The starting design was a nanobody (VHH) modelled against a largely helical face of a DUF982 domain-containing protein from Alphaproteobacteria. All structures and effects on binding described here were computed, and are plausible estimates rather than measurements.

Target sequence: MQKNHFEVPVTVKTGNEGDSKVLSSPREASDYLLNGWQGKRSAKHRAALQACHDAVSSGKPAMTARRAFVAAAREADLLVSDKVPG

Starting nanobody: DVQLVESGGGLVQAGGSLRLSCAASGFTGGPLYEYWGRQAPGKGREWVSGIMLETGSPAYASSVKGRFTISRDNAKNTLYLQMNNLKPEDTALYYCAKLAMEGGILTDYWGQGTQVTVSS

Predicted starting complex, target first:
Amino acid sequence: MQKNHFEVPVTVKTGNEGDSKVLSSPREASDYLLNGWQGKRSAKHRAALQACHDAVSSGKPAMTARRAFVAAAREADLLVSDKVPG
Amino acid sequence: DVQLVESGGGLVQAGGSLRLSCAASGFTGGPLYEYWGRQAPGKGREWVSGIMLETGSPAYASSVKGRFTISRDNAKNTLYLQMNNLKPEDTALYYCAKLAMEGGILTDYWGQGTQVTVSS
Repeated sequence: MQKNHFEVPVTVKTGNEGDSKVLSSPREASDYLLNGWQGKRSAKHRAALQACHDAVSSGKPAMTARRAFVAAAREADLLVSDKVPG
Repeated sequence: DVQLVESGGGLVQAGGSLRLSCAASGFTGGPLYEYWGRQAPGKGREWVSGIMLETGSPAYASSVKGRFTISRDNAKNTLYLQMNNLKPEDTALYYCAKLAMEGGILTDYWGQGTQVTVSS
């Protein structure tokens, strides 16, 4: 029952320079938005959090959550990669 | 009726310590995330520290890591922020907040805040 996984993972920064984390689901993205987030908690941050919880709790598309998350992460300069590695 | 009441603020000299408390009542379900924020004069709101309710995992803004400790007393439904080695830059209105899911919508609840003033 893996209906809430990202088809393509998102890689984000984690504190120290060079450290990164791979996020493969709206649940993982939500946890990062809450406790791993080093940037401003902007309107895009809030929209991403809502979209991730929509995917987790009401079965809405993981792609919508992913798009919102990438937009927030890019704004905060936390995005490392939104593409398949290699 | 959801109610969050902060306490423990005050005036303290640089290097000093304060412990903030946030008593919560009126929630019908548990929140998923609890956190402290602050707002300094002339600045926007800044997230300070949060705790994941499910795991108890704490996190801190880089500006306070190593000096502040978030904790929770589940029996008293009270969130704490221990603030050590306070600096003038920590001067702000500190508020607690809880993030809960209500009707499919994430809703933040905030207290009125407690003032922390750190003199140099």

Residues were numbered sequentially along each chain, not by an antibody scheme. In the binder's CDR1 loop, L32 lay against target H53, and Y33 hydrogen-bonded to target L34 and N35. In CDR2, M52, S57 and A59 gathered around target N35, while E54 formed a salt bridge with target R27. In CDR3, M101, G104 and L106 lined the target helix bearing L49, Q50 and H53, and D108 paired with target R46. Framework residue W47 rested on target R41.

The first candidate combined the binder edits E34D and M101V. E34 had no stable target contact, and M101 lay against target H53. Under these edits, predicted affinity held steady, and the starting design remained the baseline. D34 stayed out of contact and V101 still reached H53, suggesting that a short hydrophobic side chain sufficed there.

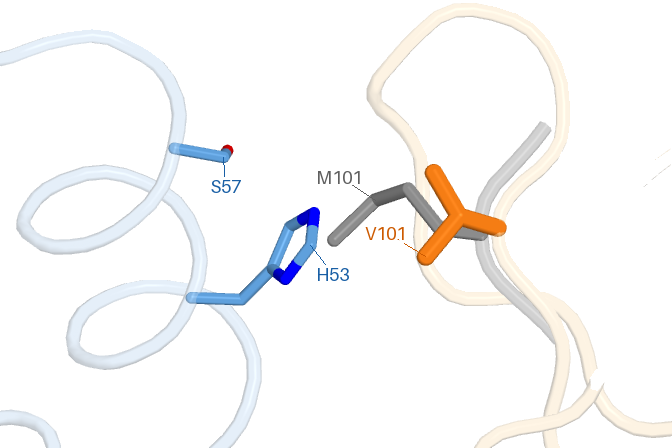
M101V beside target H53 and S57, with the old side chain gray, the new one orange and target residues blue. Each close-up shows one of several predicted models, with close polar atoms joined by dashes; the text counts only contacts that most of the models share.

The next candidate paired I51E with L106K. I51 grazed target N35, whereas L106 nestled against target L49, Q50 and H53 and hydrogen-bonded through its backbone to R46 and Q50. When both edits were applied, modelled binding weakened sharply, and they were dropped. No reliable pose emerged. Burying a charge at either hydrophobic position could have been costly, but the two effects could not be separated.

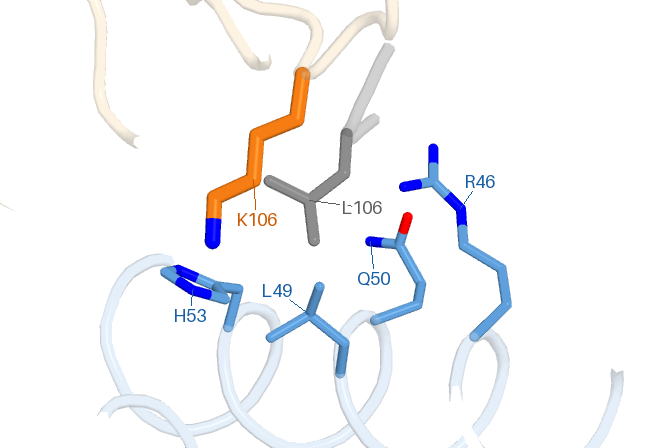
L106K laid onto the earlier design's pose, with target R46, L49, Q50 and H53.

M101V was then made alone, shortening the side chain beside target H53. With this edit, binding was likely to be comparable, and the baseline stood. Valine preserved the contact, so methionine's extra reach appeared unnecessary.

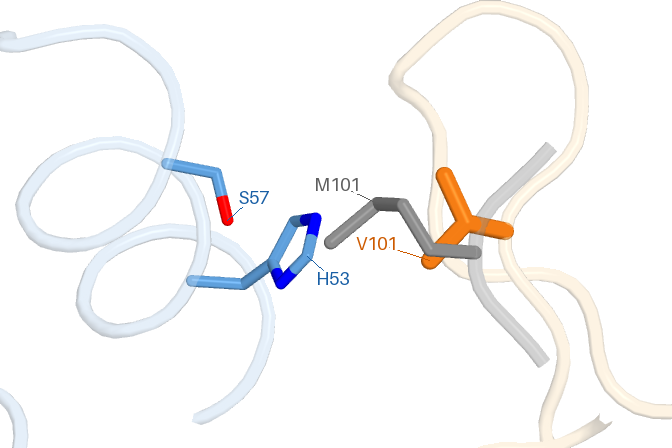
M101V with target H53 and S57.

G30P, P31V and M52I came together. Neither CDR1 residue had a lasting target contact, while M52 covered target D31, L34 and N35. Under these edits, predicted affinity went up, and the candidate became the baseline. I52 covered the same residues, and P30 and V31 remained off the target. The less flexible, branched isoleucine or a reshaped CDR1 may have helped, though no single edit could be credited.

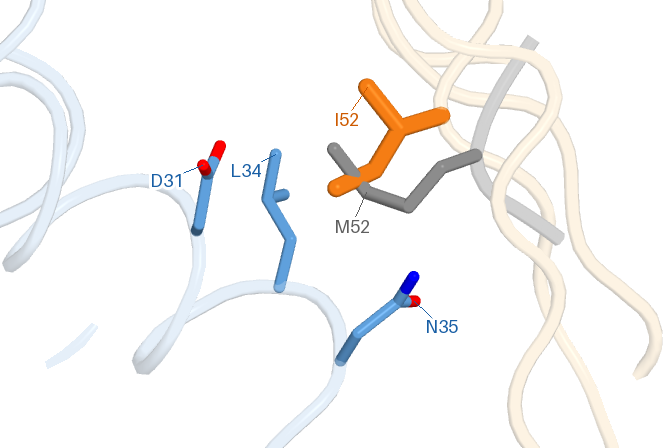
M52I with target D31, L34 and N35.

Another candidate carried P58Y, A59W and I105L. A59 sat against target N35, which P58 only brushed, and I105 lightly touched target Q50. When these edits were applied, computed binding weakened greatly, and none was kept. W59 extended across target N35, G36 and W37, while the other contacts stayed marginal. The larger aromatic residues may have crowded CDR2 against the target, so wider contact need not have meant a better fit.

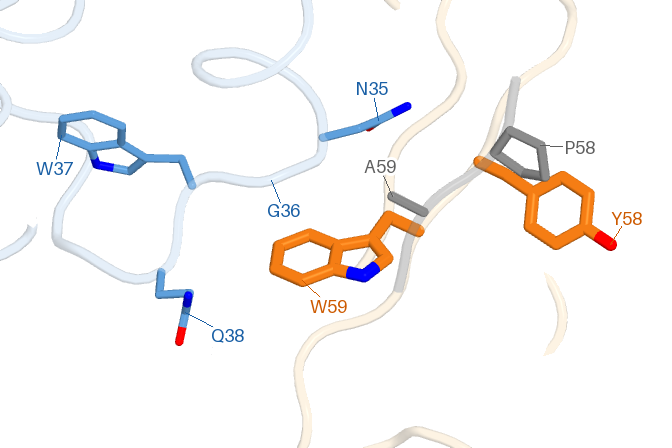
A59W and P58Y with target N35, G36, W37 and Q38.

I105R placed a positive charge where isoleucine had skimmed target Q50. With it, binding was expected to be similar, leaving the baseline unchanged. Arginine also only skimmed Q50, probably leaving its charge in solvent.

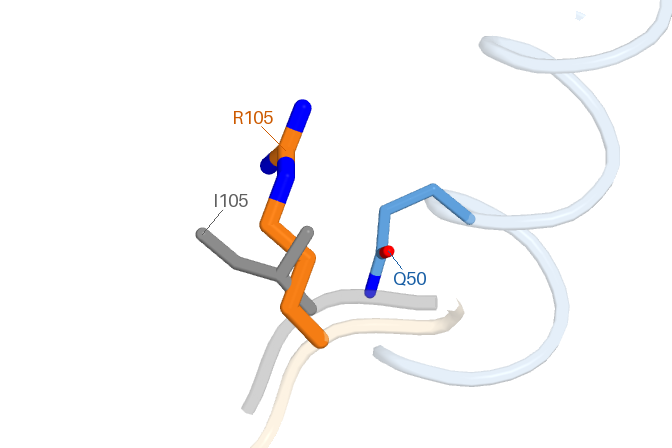
I105R with target Q50.

G50N added a side chain to a binder glycine that had faint contact with target N35. Under this edit, predicted affinity fell steeply, and glycine was retained. The nanobody could no longer be placed with confidence, which suggested too little room for asparagine at this position.

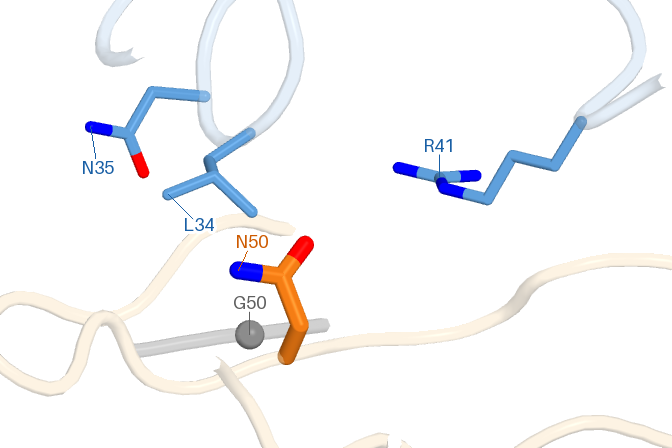
G50N with target L34, N35 and R41.

Y33F, P58V and G104D followed. Y33 had rested on target L34 and hydrogen-bonded to its backbone and to N35. P58 had brushed N35, and the G104 backbone had bonded to target Q50. When the edits were applied, modelled binding weakened, and they were set aside. V58 and D104 kept the earlier contacts, while F33 lay against L34 and N35 without hydrogen bonds. Loss of the tyrosine hydroxyl was a plausible cause, though it was not isolated.

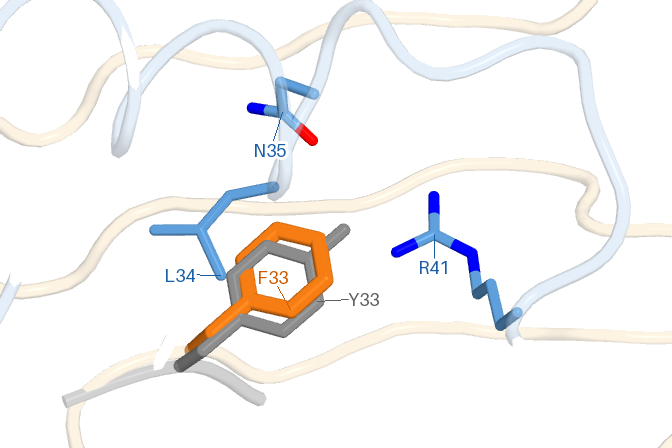
Y33F with target L34, N35 and R41.

E54D, A59Q and L106Y altered, respectively, the partner of target R27, a small residue against target N35, and the leucine on target L49, Q50 and H53. With these edits, binding was likely to be far poorer, so the baseline stayed. No dependable pose was obtained. Aspartate may have been too short for the salt bridge, or glutamine or tyrosine too large for its site.

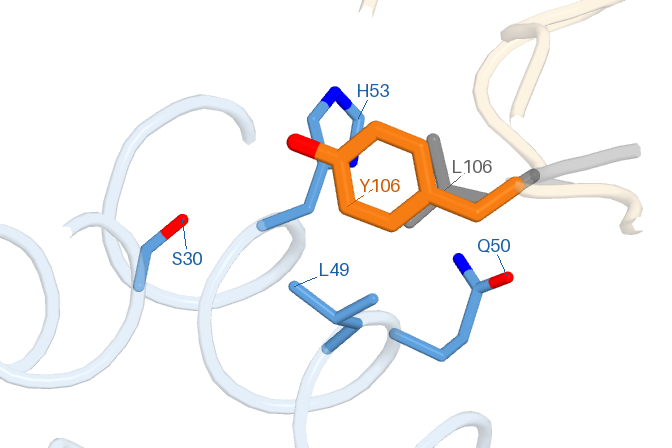
L106Y with target S30, L49, Q50 and H53.

M101V was tried again, now on the baseline containing P30, V31 and I52, where methionine still met target H53. Under this edit, predicted affinity rose, and V101 was carried forward. Valine touched the same histidine, so the contacts did not explain why a previously neutral edit now helped. Its effect may have depended on the intervening changes in the other loops.

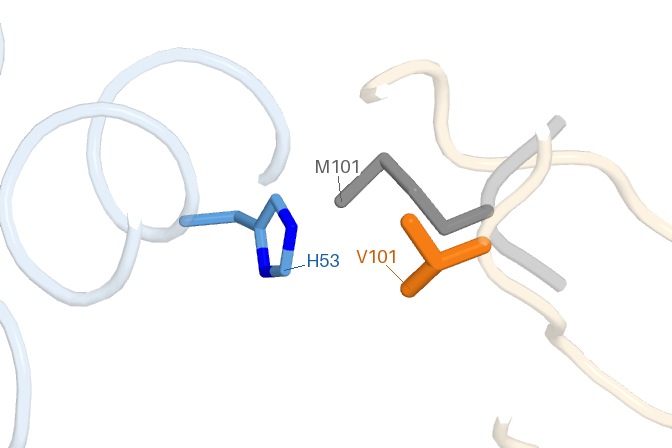
M101V with target H53.

I52Y and S57Q were made together in CDR2. I52 had covered target D31, L34 and N35, and binder S57 had made a backbone hydrogen bond to N35. When both were applied, computed binding weakened markedly, and neither was kept. Y52 touched D31 and L34 but lost N35, which Q57 merely grazed. The longer side chains probably displaced the loop from that asparagine.

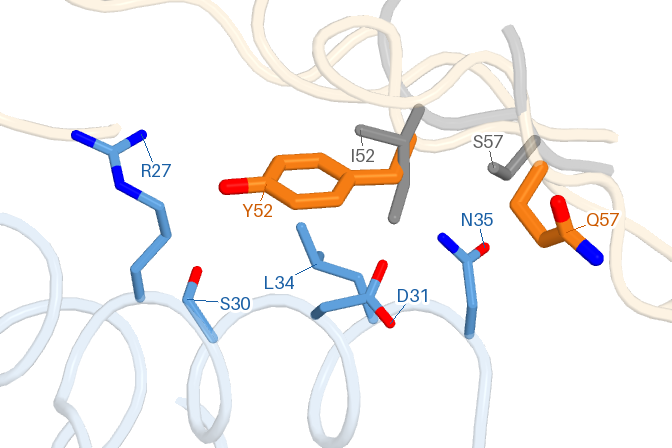
I52Y and S57Q with target R27, S30, D31, L34 and N35.

G50S and L106A changed the glycine near target N35 and the leucine that engaged target R46, L49, Q50 and H53. With this pair, binding was expected to be much poorer, and the baseline was retained. The pose became uncertain. Serine may have crowded a tight space, as proposed for asparagine, while alanine would have removed much of the leucine's hydrophobic surface. Either could have accounted for the loss.

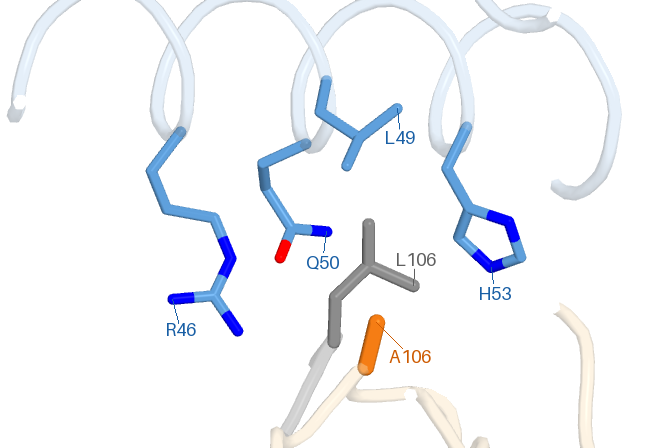
L106A laid onto the earlier design's pose, with target R46, L49, Q50 and H53.

E34D returned alongside G56N, both at binder positions without stable target contact. Under these edits, predicted affinity went up, and both entered the baseline. Neither new residue engaged the target, so the contacts left the gain unexplained. An indirect effect on loop shape was possible, although E34D had brought no gain in its earlier pairing.

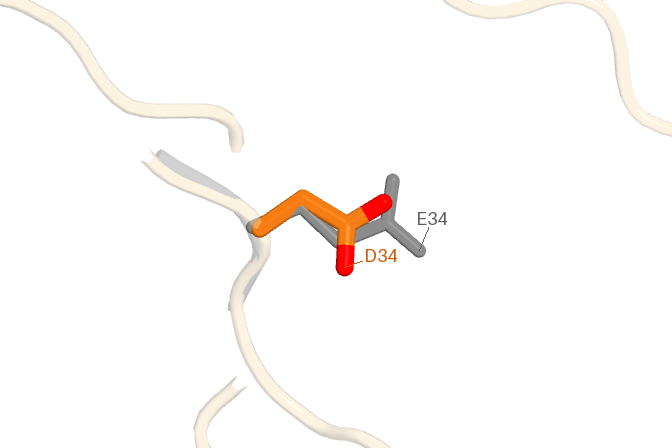
E34D, with no target residue close enough to be drawn.

A100V and T107V introduced valines into CDR3, where A100 had no lasting target contact and T107 just reached target R46. When they were applied, modelled binding persisted about unchanged, and they were not adopted. Neither valine made steady contact, implying that the threonine's light touch contributed little.

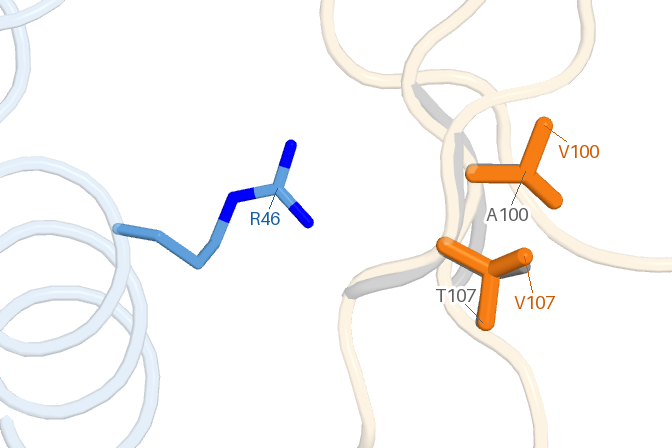
T107V and A100V with target R46.

L99S, I105T and T107V each changed a marginal contact: L99 with target L34, R46 and L49, I105 with target Q50, and T107 with R46. With these edits, binding was likely to be far poorer, and the candidate was discarded. No trustworthy pose remained. Because T107V and an arginine at position 105 had been tolerated, suspicion fell on L99S, which may have removed hydrophobic support for CDR3, but it was not tested alone.

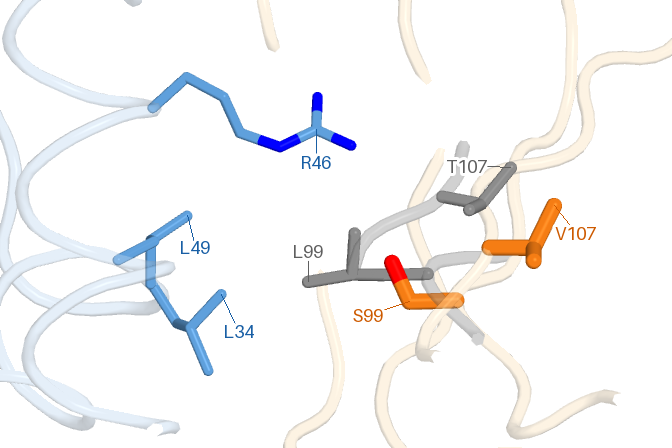
L99S and T107V laid onto the earlier design's pose, with target L34, R46 and L49.

I105L was next made alone, at the residue that skimmed target Q50. Under this edit, predicted affinity held steady, and isoleucine stayed. Leucine made the same slight contact, which pointed to the CDR2 edits as the likelier cause of the earlier loss with P58Y, A59W and I105L.

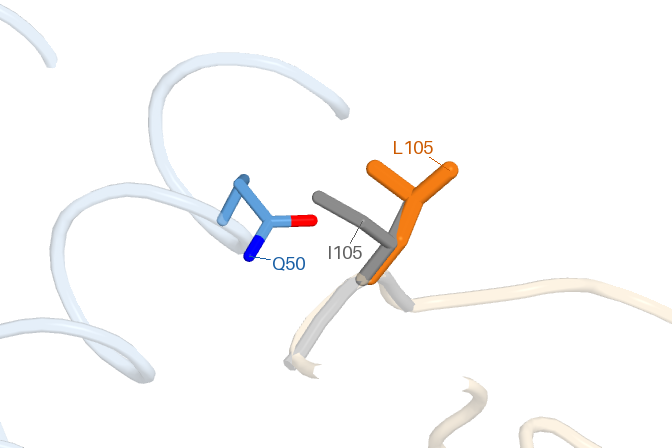
I105L with target Q50.

Y33H replaced the tyrosine that lay on target L34 and hydrogen-bonded to its backbone and to N35. When it was applied, computed binding weakened, and tyrosine was kept. H33 still touched L34 but made neither bond, and a new contact between binder W47 and target N35 did not compensate. Together with the phenylalanine candidate, this suggested that the site favored a hydroxyl held at tyrosine's full reach.

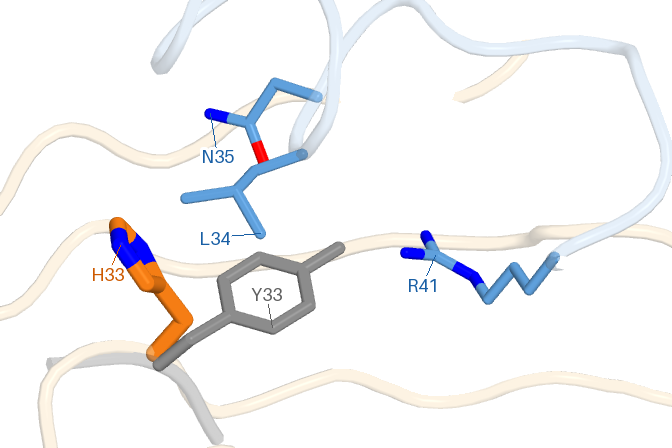
Y33H with target L34, N35 and R41.

L53I changed a CDR2 leucine that had no stable target contact. With this edit, binding was expected to be comparable, and the baseline stood. Isoleucine also stayed off the target, which probably made the difference in branching unimportant.

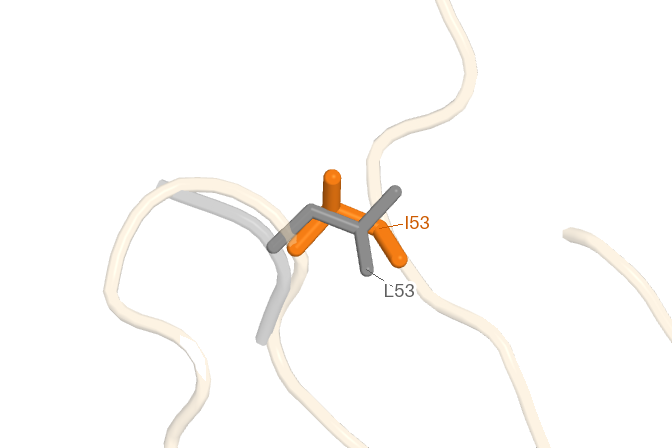
L53I, with no target residue near enough to be drawn.

The best design overall carried G30P, P31V, E34D, M52I, G56N and M101V. It was predicted to bind far better than the starting design, with moderate confidence in its modelled interface.

Final nanobody: DVQLVESGGGLVQAGGSLRLSCAASGFTGPVLYDYWGRQAPGKGREWVSGIILETNSPAYASSVKGRFTISRDNAKNTLYLQMNNLKPEDTALYYCAKLAVEGGILTDYWGQGTQVTVSS

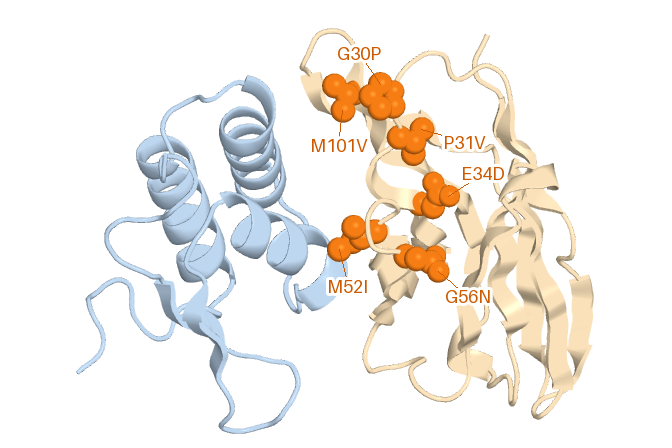
The whole final complex, with the target pale blue, the binder pale orange and side chains that differ from the start as orange spheres.

Overall, the predictions favored a binder that fitted closely around two target patches. At target L34 and N35, they favored a hydrogen-bonding tyrosine at binder position 33, an aliphatic residue such as isoleucine at 52, and the small residues G50, S57 and A59. Along the target helix from R46 to H53, they favored leucine at 106 and a compact valine at 101, with backbone hydrogen bonds from 104 and 106 and probably hydrophobic support from L99. The acidic binder residues E54 and D108 paired with target R27 and R46, and W47 covered target R41, although none was tested alone. Binder positions 53, 100, 105 and 107 tolerated some variation. The predictions argued against replacing Y33 or enlarging G50 and, less certainly because those edits came in groups, against adding bulk around target N35 or giving position 106 a charged, aromatic or very small side chain.